The target is a 2'-5' RNA ligase from Lentilactobacillus, possibly a single domain of it: MMRSILIFPKLKNIELIQDVRKEIDPLYPHIRPHISLVFPFDSAAPDHDLIDQLSTTLASFPSFDATFSRVTGDPRSGYIWLAANKGRAEIQSIHDQLYSNPLLAPFKRNDLPYIPHITIGQVQSRKQAQIEISKLQLKGFHCSTRINTVSIERILESDDSDEFYQQKLI

The starting binder is a nanobody (VHH): QVQLVETGGGLVQPGGSLKLSCAASGSRISLYKMGWYRQAPGKQRELVATMDSVGRTYSEDSVKGRFTISRDNAKNTVYLQMNSLKPEDTAVYYCNANSLRIIGLEYWGQGTQVTVSS

This is the structural model for those sequences.
Amino acid sequence: MMRSILIFPKLKNIELIQDVRKEIDPLYPHIRPHISLVFPFDSAAPDHDLIDQLSTTLASFPSFDATFSRVTGDPRSGYIWLAANKGRAEIQSIHDQLYSNPLLAPFKRNDLPYIPHITIGQVQSRKQAQIEISKLQLKGFHCSTRINTVSIERILESDDSDEFYQQKLI
Amino acid sequence: QVQLVETGGGLVQPGGSLKLSCAASGSRISLYKMGWYRQAPGKQRELVATMDSVGRTYSEDSVKGRFTISRDNAKNTVYLQMNSLKPEDTAVYYCNANSLRIIGLEYWGQGTQVTVSS
């Protein structure tokens, strides 16, 4: 069963992000804008075990403000995203605490740094990625939100996101 | 965790055709931008063609019109149909999976040899 743990941020200007994603993000039809915390993993663990671990891990984690304004990415892989500024350390801390959990630790990648972000595109070549990043930087995106909820999704056979649990922060 | 195994390489005459297969295990290919790369002796590995999760394709100019990338999600397999083969297409062909959800995560197969000669 493919699942992940993520944040669905509440963004006032979400339509500006969705307009970009519709054109250049192949995940647009499958999942709304999100911040990945535990990347997709295939596990036989029951849903209630994941819910219990998430609830225990985050029981005393405080809500926090976050901003996303810098368009960057990984042009080699074609990724384009809004990088976290305010709230970056808190998102990182949630990521690290979740992966310290025995149910999730086996799925942690140690070969790449974690960069808190909202993906807005994935294009086919490095050249295309560089062009899109430059164009989007001129738009001056600025997104602010309060992070107060962490979600668990099931990734359906259609690749659609099925959010089945929400853990509130304090 | 994703394993990619290429098959279908071989020796073929100029003007001939081959169909390469890349069988994936450990994850669904629909979660990846799938691609074919090639490396000729003494040259750098170069992109040939890609397909993203929604079926958008890209092909390099040197193979456009001759090579077609496709997939079968039920078989968890990506293909490269190669037509009108030229001696310049001689290379080791590699399958690549680049994650749509995990930045910088990619997997490579071990490659399959394609040789085009009379």
């Amino acid at each position: 069963m493919m699942r992940s743990i993520l944040i669905f941020p509440k963004l006032k200007n979400i339509e500006l992000i969705q307009d970009v994603r519709k054109e250049i993000d192949p995940l647009y039809p499958h999942i709304r804008p999100h911040i990945s915390l535990v990347f997709p993993f295939d596990s036989a663990a029951p849903d209630h075990d994941l819910i219990d671990q998430l609830s225990t891990t985050l029981a005393s984690f405080p809500s926090f403000d976050a901003t996303f304004s810098r368009v960057t990415g990984d042009p080699r892989s074609g990724y384009i995203w809004l990088a976290a500024n305010k709230g970056r350390a808190e998102i990182q801390s949630i990521h690290d605490q979740l992966y310290s959990n025995p149910l999730l630790a086996p799925f942690k990648r140690n070969d790449l740094p974690y960069i808190p972000h909202i993906t807005i595109g994935q294009v086919q070549s490095r050249k295309q990625a560089q062009i899109e990043i430059s164009k989007l930087q001129l738009k001056g995106f600025h997104c602010s939100t309060r992070i107060n909820t962490v979600s668990i999704e099931r990734i359906l056979e259609s690749d659609d996101s099925d959010e089945f649990y929400q853990q509130k922060l304090i | 965790q994703v394993q990619l195994v290429e098959t279908g390489g071989g020796l073929v005459q100029p003007g001939g055709s081959l169909k390469l297969s890349c069988a994936a295990s450990g994850s669904r290919i629909s979660l990846y931008k799938m691609g074919w790369y090639r490396q000729a002796p003494g040259k750098q590995r170069e992109l040939v063609a890609t397909m993203d999760s929604v079926g958008r394709t890209y092909s390099e100019d040197s193979v456009k019109g001759r090579f077609t990338i496709s997939r079968d999600n039920a078989k968890n397999t990506v293909y490269l149909q190669m037509n009108s083969l030229k001696p310049e297409d001689t290379a080791v062909y590699y399958c690549n999976a680049n994650s749509l959800r995990i930045i910088g995560l990619e997997y490579w197969g071990q490659g399959t040899q394609v040789t085009v000669s009379s």

Residues are numbered sequentially along each chain, not by an antibody scheme. The site on the target includes loop residues Pro26, Leu27, Phe39 and Pro40, strand residues Tyr79, Trp81 and Ile155, and polar groups such as Gln124 and Asp159. The binder's CDR1 lies against Asp159, its CDR2 against Pro26 and Gln124, and its CDR3 among the hydrophobic and aromatic side chains.

All structures and binding effects described here are computed, not measured. Each round makes one mutation in the parent, meaning the best binder so far, and is compared with it.

Q: Is the predicted effect of Asn98Arg to increase binding, decrease it or leave it unchanged?

A: Essentially unchanged, so the parent stays. Asn98, in CDR3, rests against the target's Ser77. The longer, positively charged arginine only grazes that serine and finds no new partner.

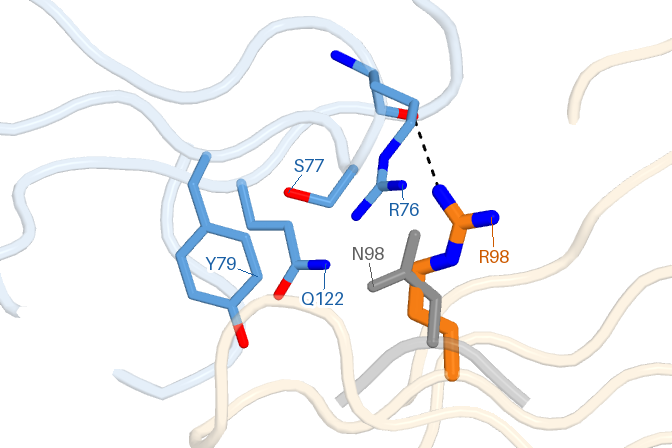
Asn98Arg near the target's Arg76, Ser77, Tyr79 and Gln122, with the old side chain gray, the new one orange and target residues blue. Each close-up shows one of several predicted models, with close polar atoms joined by dashes; the text follows the consensus of the predictions, so the two can differ.

Q: Is the modelled interaction likely to be reinforced by Tyr58Thr?

A: No, likely left as is, and the parent is kept. Tyrosine and threonine at this CDR2 position each lie against the target's Gln124, which suggests that the contact does not need an aromatic ring.

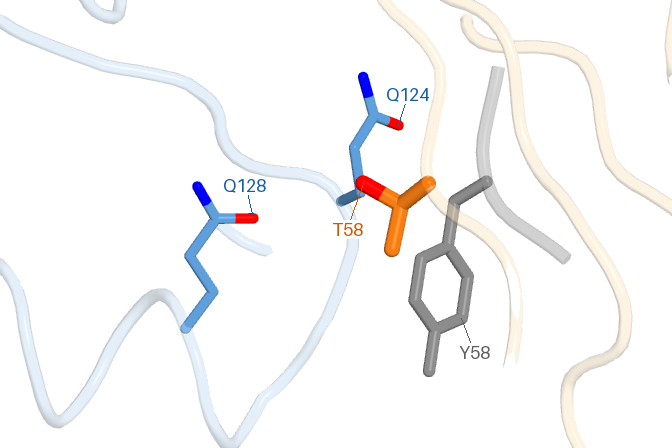
Tyr58Thr with the target's Gln124 and Gln128.

Q: Is the Ile103Lys variant predicted to lose affinity?

A: No, predicted affinity is preserved, and the parent stands. Ile103, in CDR3, sits against the target's Tyr79, Trp81 and His117. Lysine keeps Tyr79 and trades the others for Asp74, without forming a salt bridge. The binder's Val54 and Leu100 also slip off the target's Pro26 and Gln122, respectively. The contacts do not explain why this costs so little.

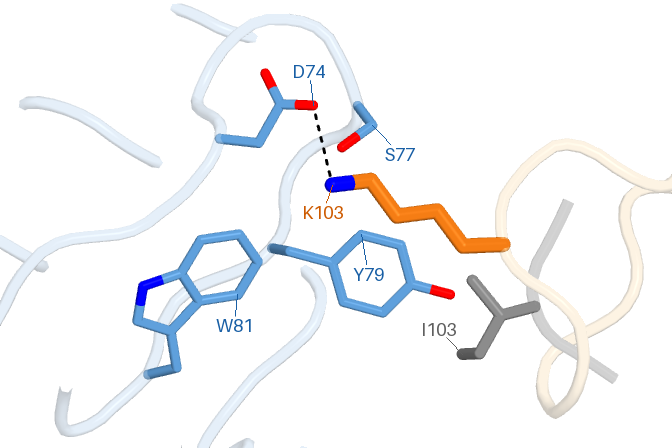
Ile103Lys with the target's Asp74, Ser77, Tyr79 and Trp81, the old binder laid onto the new pose.

Q: I need a binder predicted to be at least as good as the parent. Does Ser27Pro clear that bar?

A: Yes, it roughly matches it, but is not carried forward. Ser27, in CDR1, only brushes the target's Met2, and proline makes no lasting contact. The binder's Leu100 again leaves the target's Gln122. Position 27 seems too peripheral to matter much.

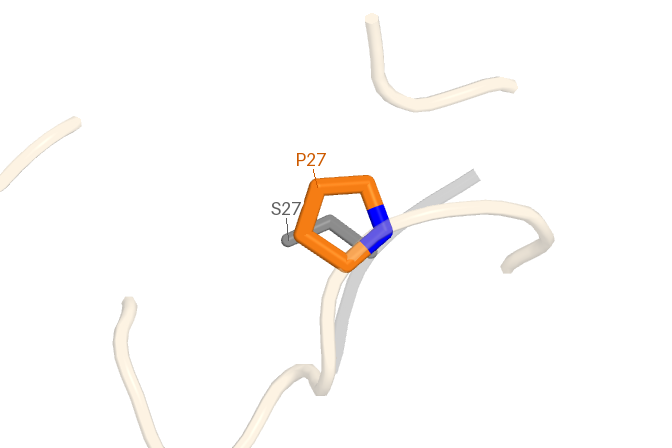
Ser27Pro, the old binder laid onto the new pose, with no target residue near enough to draw.

Q: Is the Arg101Tyr variant likely to gain or lose affinity?

A: Likely to gain affinity, by a large margin, and it becomes the parent. Arg101, in CDR3, lies against the target's Leu27, Pro40 and Ile155 and forms a salt bridge with Glu153. Tyrosine gives up the bridge, keeps the packing and adds a backbone hydrogen bond to the target's Tyr79. Elsewhere, the binder's Arg28 gains a salt bridge with Glu157 and its Leu31 meets Met2, while its Leu100 leaves Gln122. An uncharged ring probably suits these nonpolar surroundings better than a charged side chain does.

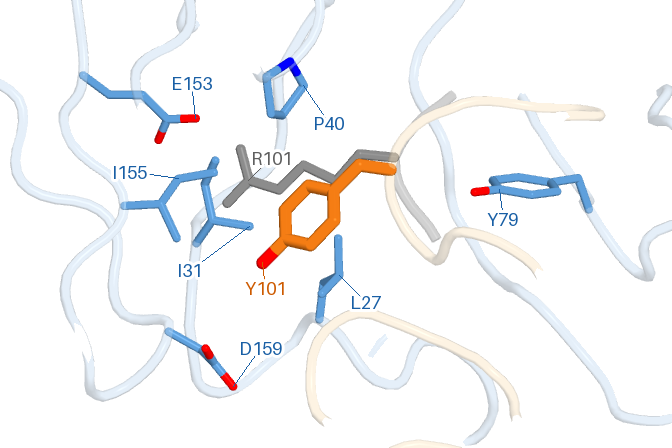
Arg101Tyr among the target's Leu27, Ile31, Pro40, Tyr79, Glu153, Ile155 and Asp159.

Q: How would you classify the predicted effect of Leu100Phe on binding?

A: Decreased, so leucine stays. Leu100, in CDR3, nestles against the target's Pro26 and Leu27, with its backbone hydrogen-bonded to Tyr79. Phenylalanine retains all this and reaches Gln122, but the binder's Val54 loses Pro26 and its Ile103 loses Asp74. The ring may be the wrong shape here, displacing other parts of the binder.

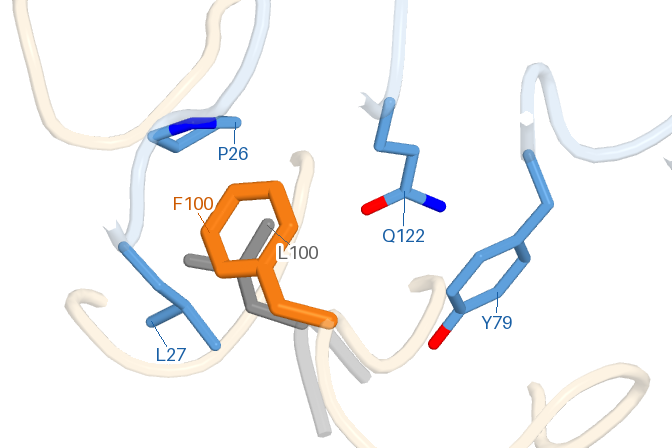
Leu100Phe with the target's Pro26, Leu27, Tyr79 and Gln122.

Q: Is Asn98Asp likely to reinforce the modelled interaction?

A: No, likely left as is, and the parent is retained. Asn98 now only skims the target's Ser77 and Gln122, and aspartate skims Ser77 alone. The binder's Ser99 loses its backbone hydrogen bond to Gln122, and its Leu100 comes off Leu27, without evident cost. Neither charge helps at position 98, probably because the side chain is hardly engaged.

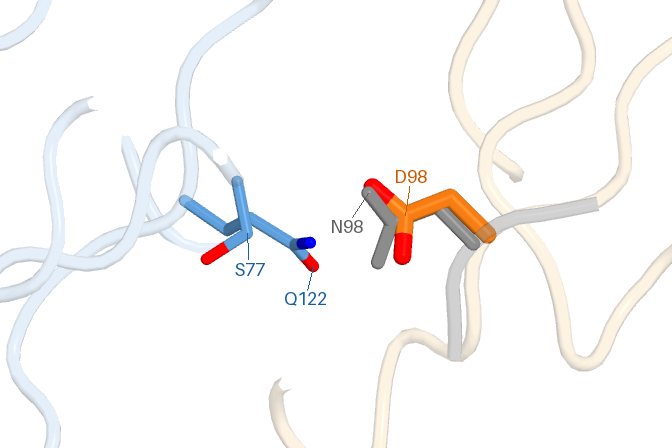
Asn98Asp beside the target's Ser77 and Gln122.

Q: Does the Ser99Tyr variant lose predicted affinity?

A: Yes, much of it is predicted to be lost, and the mutation is dropped. Ser99, in CDR3, hydrogen-bonds through its backbone to the target's Tyr79 and Gln122. Tyrosine keeps only the Tyr79 bond, and its ring finds no steady partner. CDR1 shifts too: Arg28 moves its hydrogen bond from the backbone of the target's Leu156 to that of Glu157, and Leu31 moves from Met2 to Asp159. The binder's Asp52 leaves Pro26, while its Leu100 regains Gln122. Such widespread rearrangement suggests too little room for a ring.

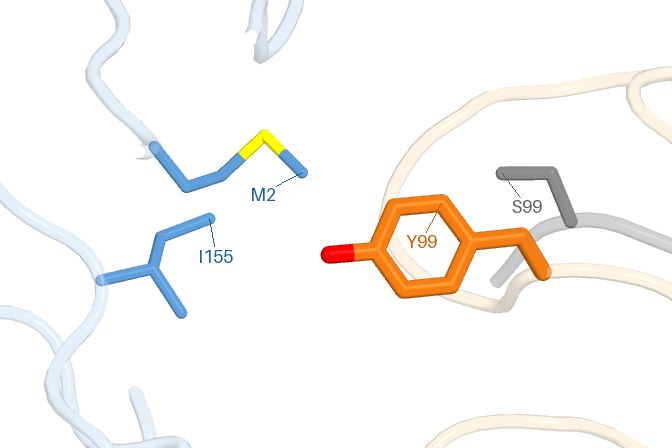
Ser99Tyr near the target's Met2 and Ile155.

Q: Does Leu105Ile give a binder predicted to be at least as good as the parent?

A: Yes, it about matches the parent without replacing it. Either isomer at this CDR3 position leans on the target's Arg109. The binder's Leu100 loses touch with Leu27, with no apparent penalty.

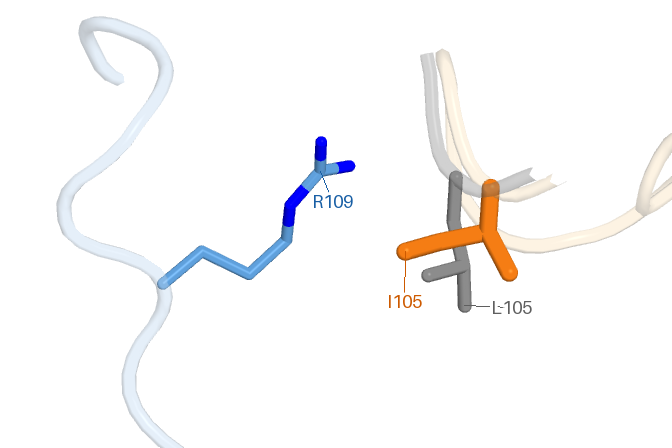
Leu105Ile against the target's Arg109.

Q: Assess whether Leu105Met is likely to gain or lose affinity.

A: Likely neither; predicted affinity holds, and leucine remains. Flexible methionine leans on the target's Arg109 just as leucine and isoleucine do, so this contact seems indifferent to the exact shape of a nonpolar side chain.

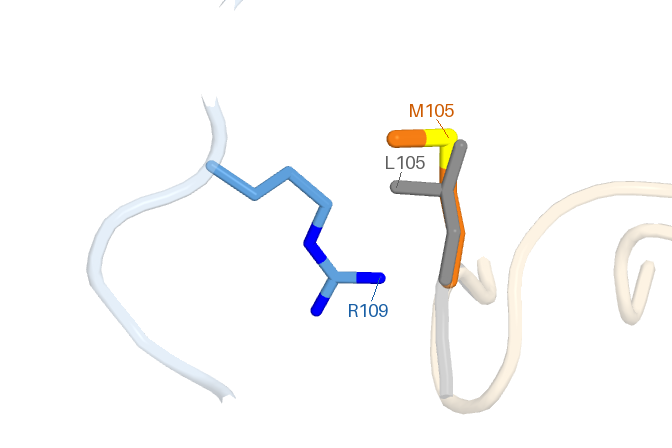
Leu105Met against the target's Arg109.

Q: Classify predicted binding after Leu100Ile as increased, decreased or unchanged.

A: Greatly decreased, so the parent stays. Isoleucine keeps the target's Leu27 and the backbone bond to Tyr79 but misses Pro26. The binder's Arg28, Leu31 and Lys33 lose their respective contacts with Glu157, Met2 and Gln124. New contacts, from its Leu105 to Leu112 and a salt bridge from its Glu106 to Arg76, do not compensate. Together with the phenylalanine result, this suggests that position 100 depends on leucine's shape, beyond hydrophobicity alone.

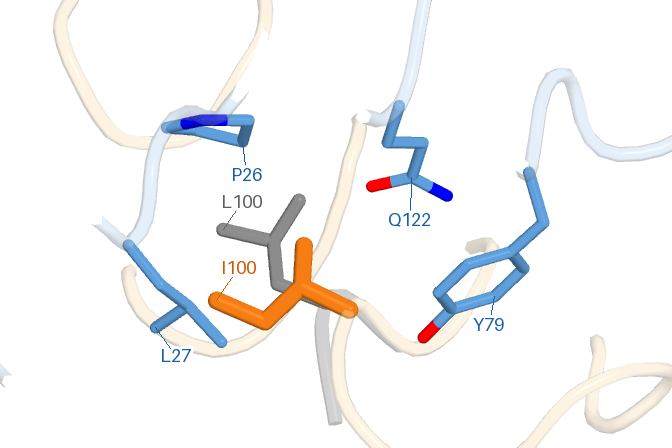
Leu100Ile with the target's Pro26, Leu27, Tyr79 and Gln122.

Q: Is the modelled interaction likely to be reinforced by Tyr101Ala?

A: No, likely undermined, and severely, so tyrosine is kept. Alanine still touches the target's Pro40 and holds the backbone bond to Tyr79, but cannot reach Leu27 or Ile155. The binder's Leu31 also leaves Met2. Since alanine is uncharged too, tyrosine's advantage over arginine probably involves filling this space as well as shedding the charge.

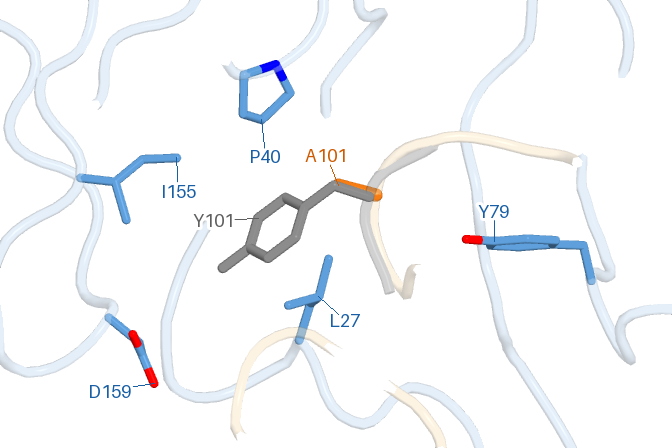
Tyr101Ala among the target's Leu27, Pro40, Tyr79, Ile155 and Asp159.

Q: Is the Ile103Pro variant expected to lose affinity?

A: No, it is expected to gain affinity and becomes the parent. Ile103 currently lies against the target's Asp74, Tyr79 and Trp81. Proline exchanges Asp74 for Phe39, giving it aromatic partners throughout, although the binder's Leu105 comes away from Arg109. Proline rings often pack well on aromatic faces, and the restricted backbone may also steady CDR3. Lysine, which made no difference earlier, offers neither feature.

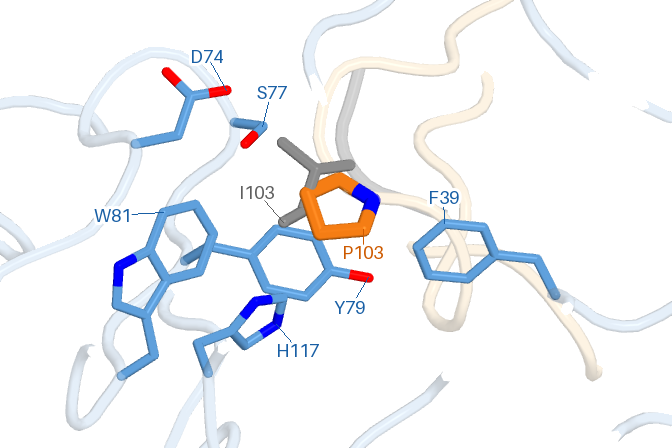
Ile103Pro with the target's Phe39, Asp74, Ser77, Tyr79, Trp81 and His117.

Q: I need predicted binding at least as good as the parent's. Does Ile102Val clear that bar?

A: Yes, it roughly matches it, and the parent stays. Valine at this CDR3 position contacts the target's Phe39 as isoleucine does, so the extra carbon apparently adds little.

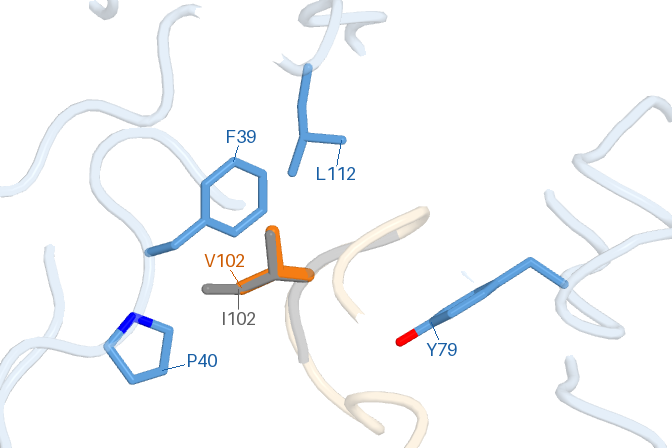
Ile102Val with the target's Phe39, Pro40, Tyr79 and Leu112.

Q: Is the Ser30Arg variant likely to gain or lose affinity?

A: Likely to lose affinity, so serine stays. Ser30, in CDR1, hydrogen-bonds to the target's Asp159. Arginine forms salt bridges with Glu157 and Asp159 and bonds to the backbone of Glu157. However, the binder's Arg28 loses its hydrogen bond to the Leu156 backbone, and its Lys33 comes off Gln124. The new arginine may compete with Arg28, which already pairs with these acids.

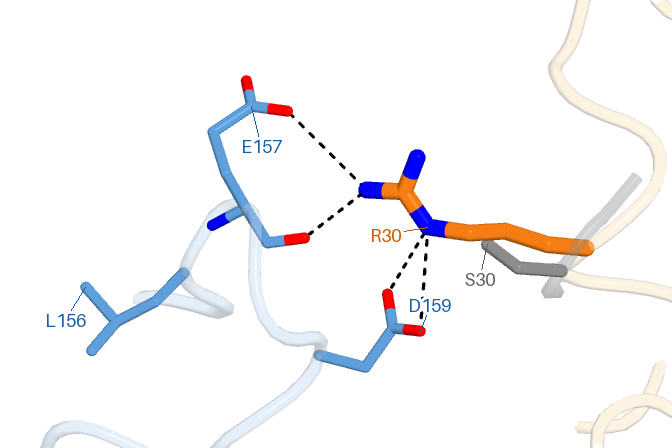
Ser30Arg beside the target's Leu156, Glu157 and Asp159.

Q: Does Thr50Tyr increase predicted binding, decrease it or leave it unchanged?

A: Predicted binding is decreased, and threonine is retained. Thr50, in CDR2, hydrogen-bonds to the target's Gln124, whereas tyrosine merely rests against it. The binder's Asp52 loses its own bond to Gln124, and its Lys33 loses Gln124 and the backbone of Val123. New hydrogen bonds link the binder's Lys33 and Leu100 to Gln122, and its Asn98 to Ser77. These seem a poor exchange for the polar network around Gln124.

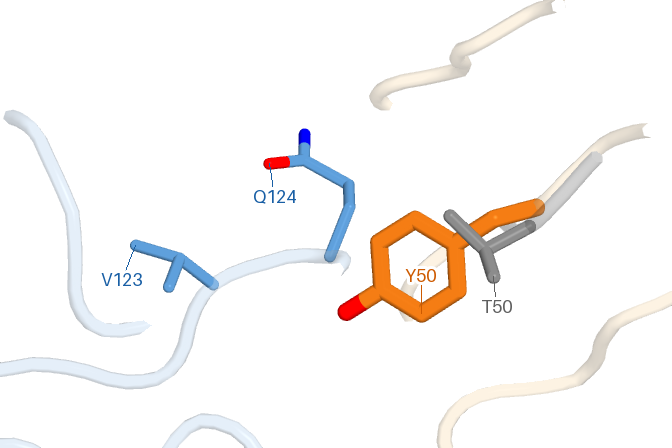
Thr50Tyr with the target's Val123 and Gln124.

Q: Is Ser53Met likely to reinforce the modelled interaction?

A: No, likely undermined to a large degree, and it is not kept. Ser53, in CDR2, makes only glancing contact with the target's Pro26. Methionine reaches Pro26, Leu27, His30 and Asp159, but the binder's Leu100 loses Leu27, and its Lys33 and Asp52 lose Gln124. The longer side chain may act as a wedge, gaining contacts at its neighbors' expense.

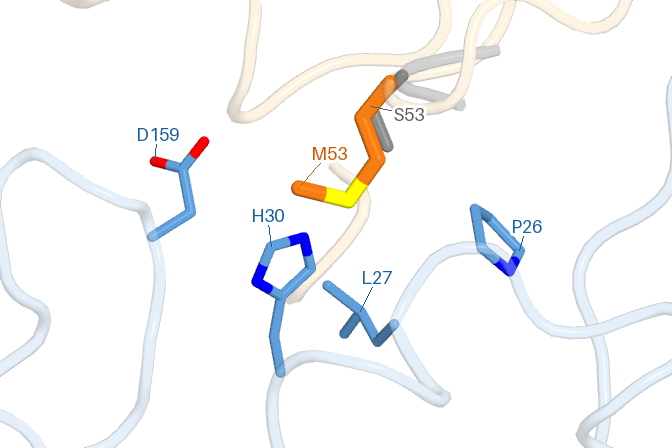
Ser53Met against the target's Pro26, Leu27, His30 and Asp159.

The best design carries Arg101Tyr and Ile103Pro. Its interface is confidently modelled, and it is predicted to bind far better than the starting nanobody: QVQLVETGGGLVQPGGSLKLSCAASGSRISLYKMGWYRQAPGKQRELVATMDSVGRTYSEDSVKGRFTISRDNAKNTVYLQMNSLKPEDTAVYYCNANSLYIPGLEYWGQGTQVTVSS

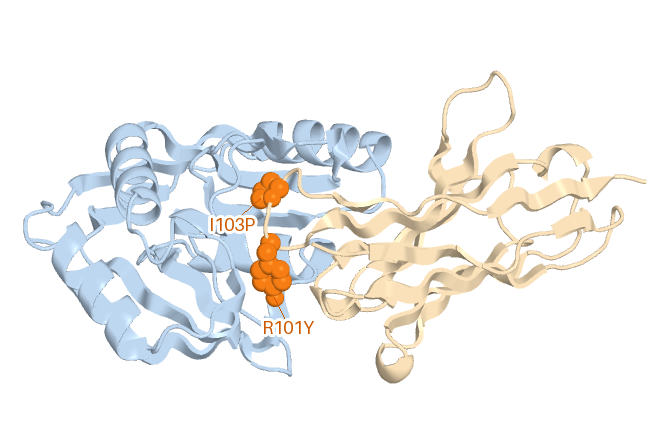
The final complex, with the target pale blue, the binder pale orange and the side chains that differ from the start as orange spheres.

For this target, the predictions favor a closely fitted, largely nonpolar CDR3. They favor a large uncharged ring at binder position 101 against the target's Leu27, Pro40 and Ile155, leucine at 100 against Pro26 and Leu27, and proline at 103 against Phe39, Tyr79 and Trp81. Isoleucine or valine serves at 102, and the backbone of residues 99 to 101 hydrogen-bonds to the target's Tyr79.

Around this core, the favored design keeps its polar contacts: the binder's Arg28 and Ser30 at the target's acidic Glu157 and Asp159 patch, and its Lys33, Thr50 and Asp52 around Gln124. Binder positions 27, 58, 98 and 105 tolerate the substitutions tried but gain nothing from them. The predictions advise against shrinking residue 101, reshaping Leu100, or putting bulky side chains at 30, 50, 53 or 99, where added contacts tend to come at the cost of existing ones.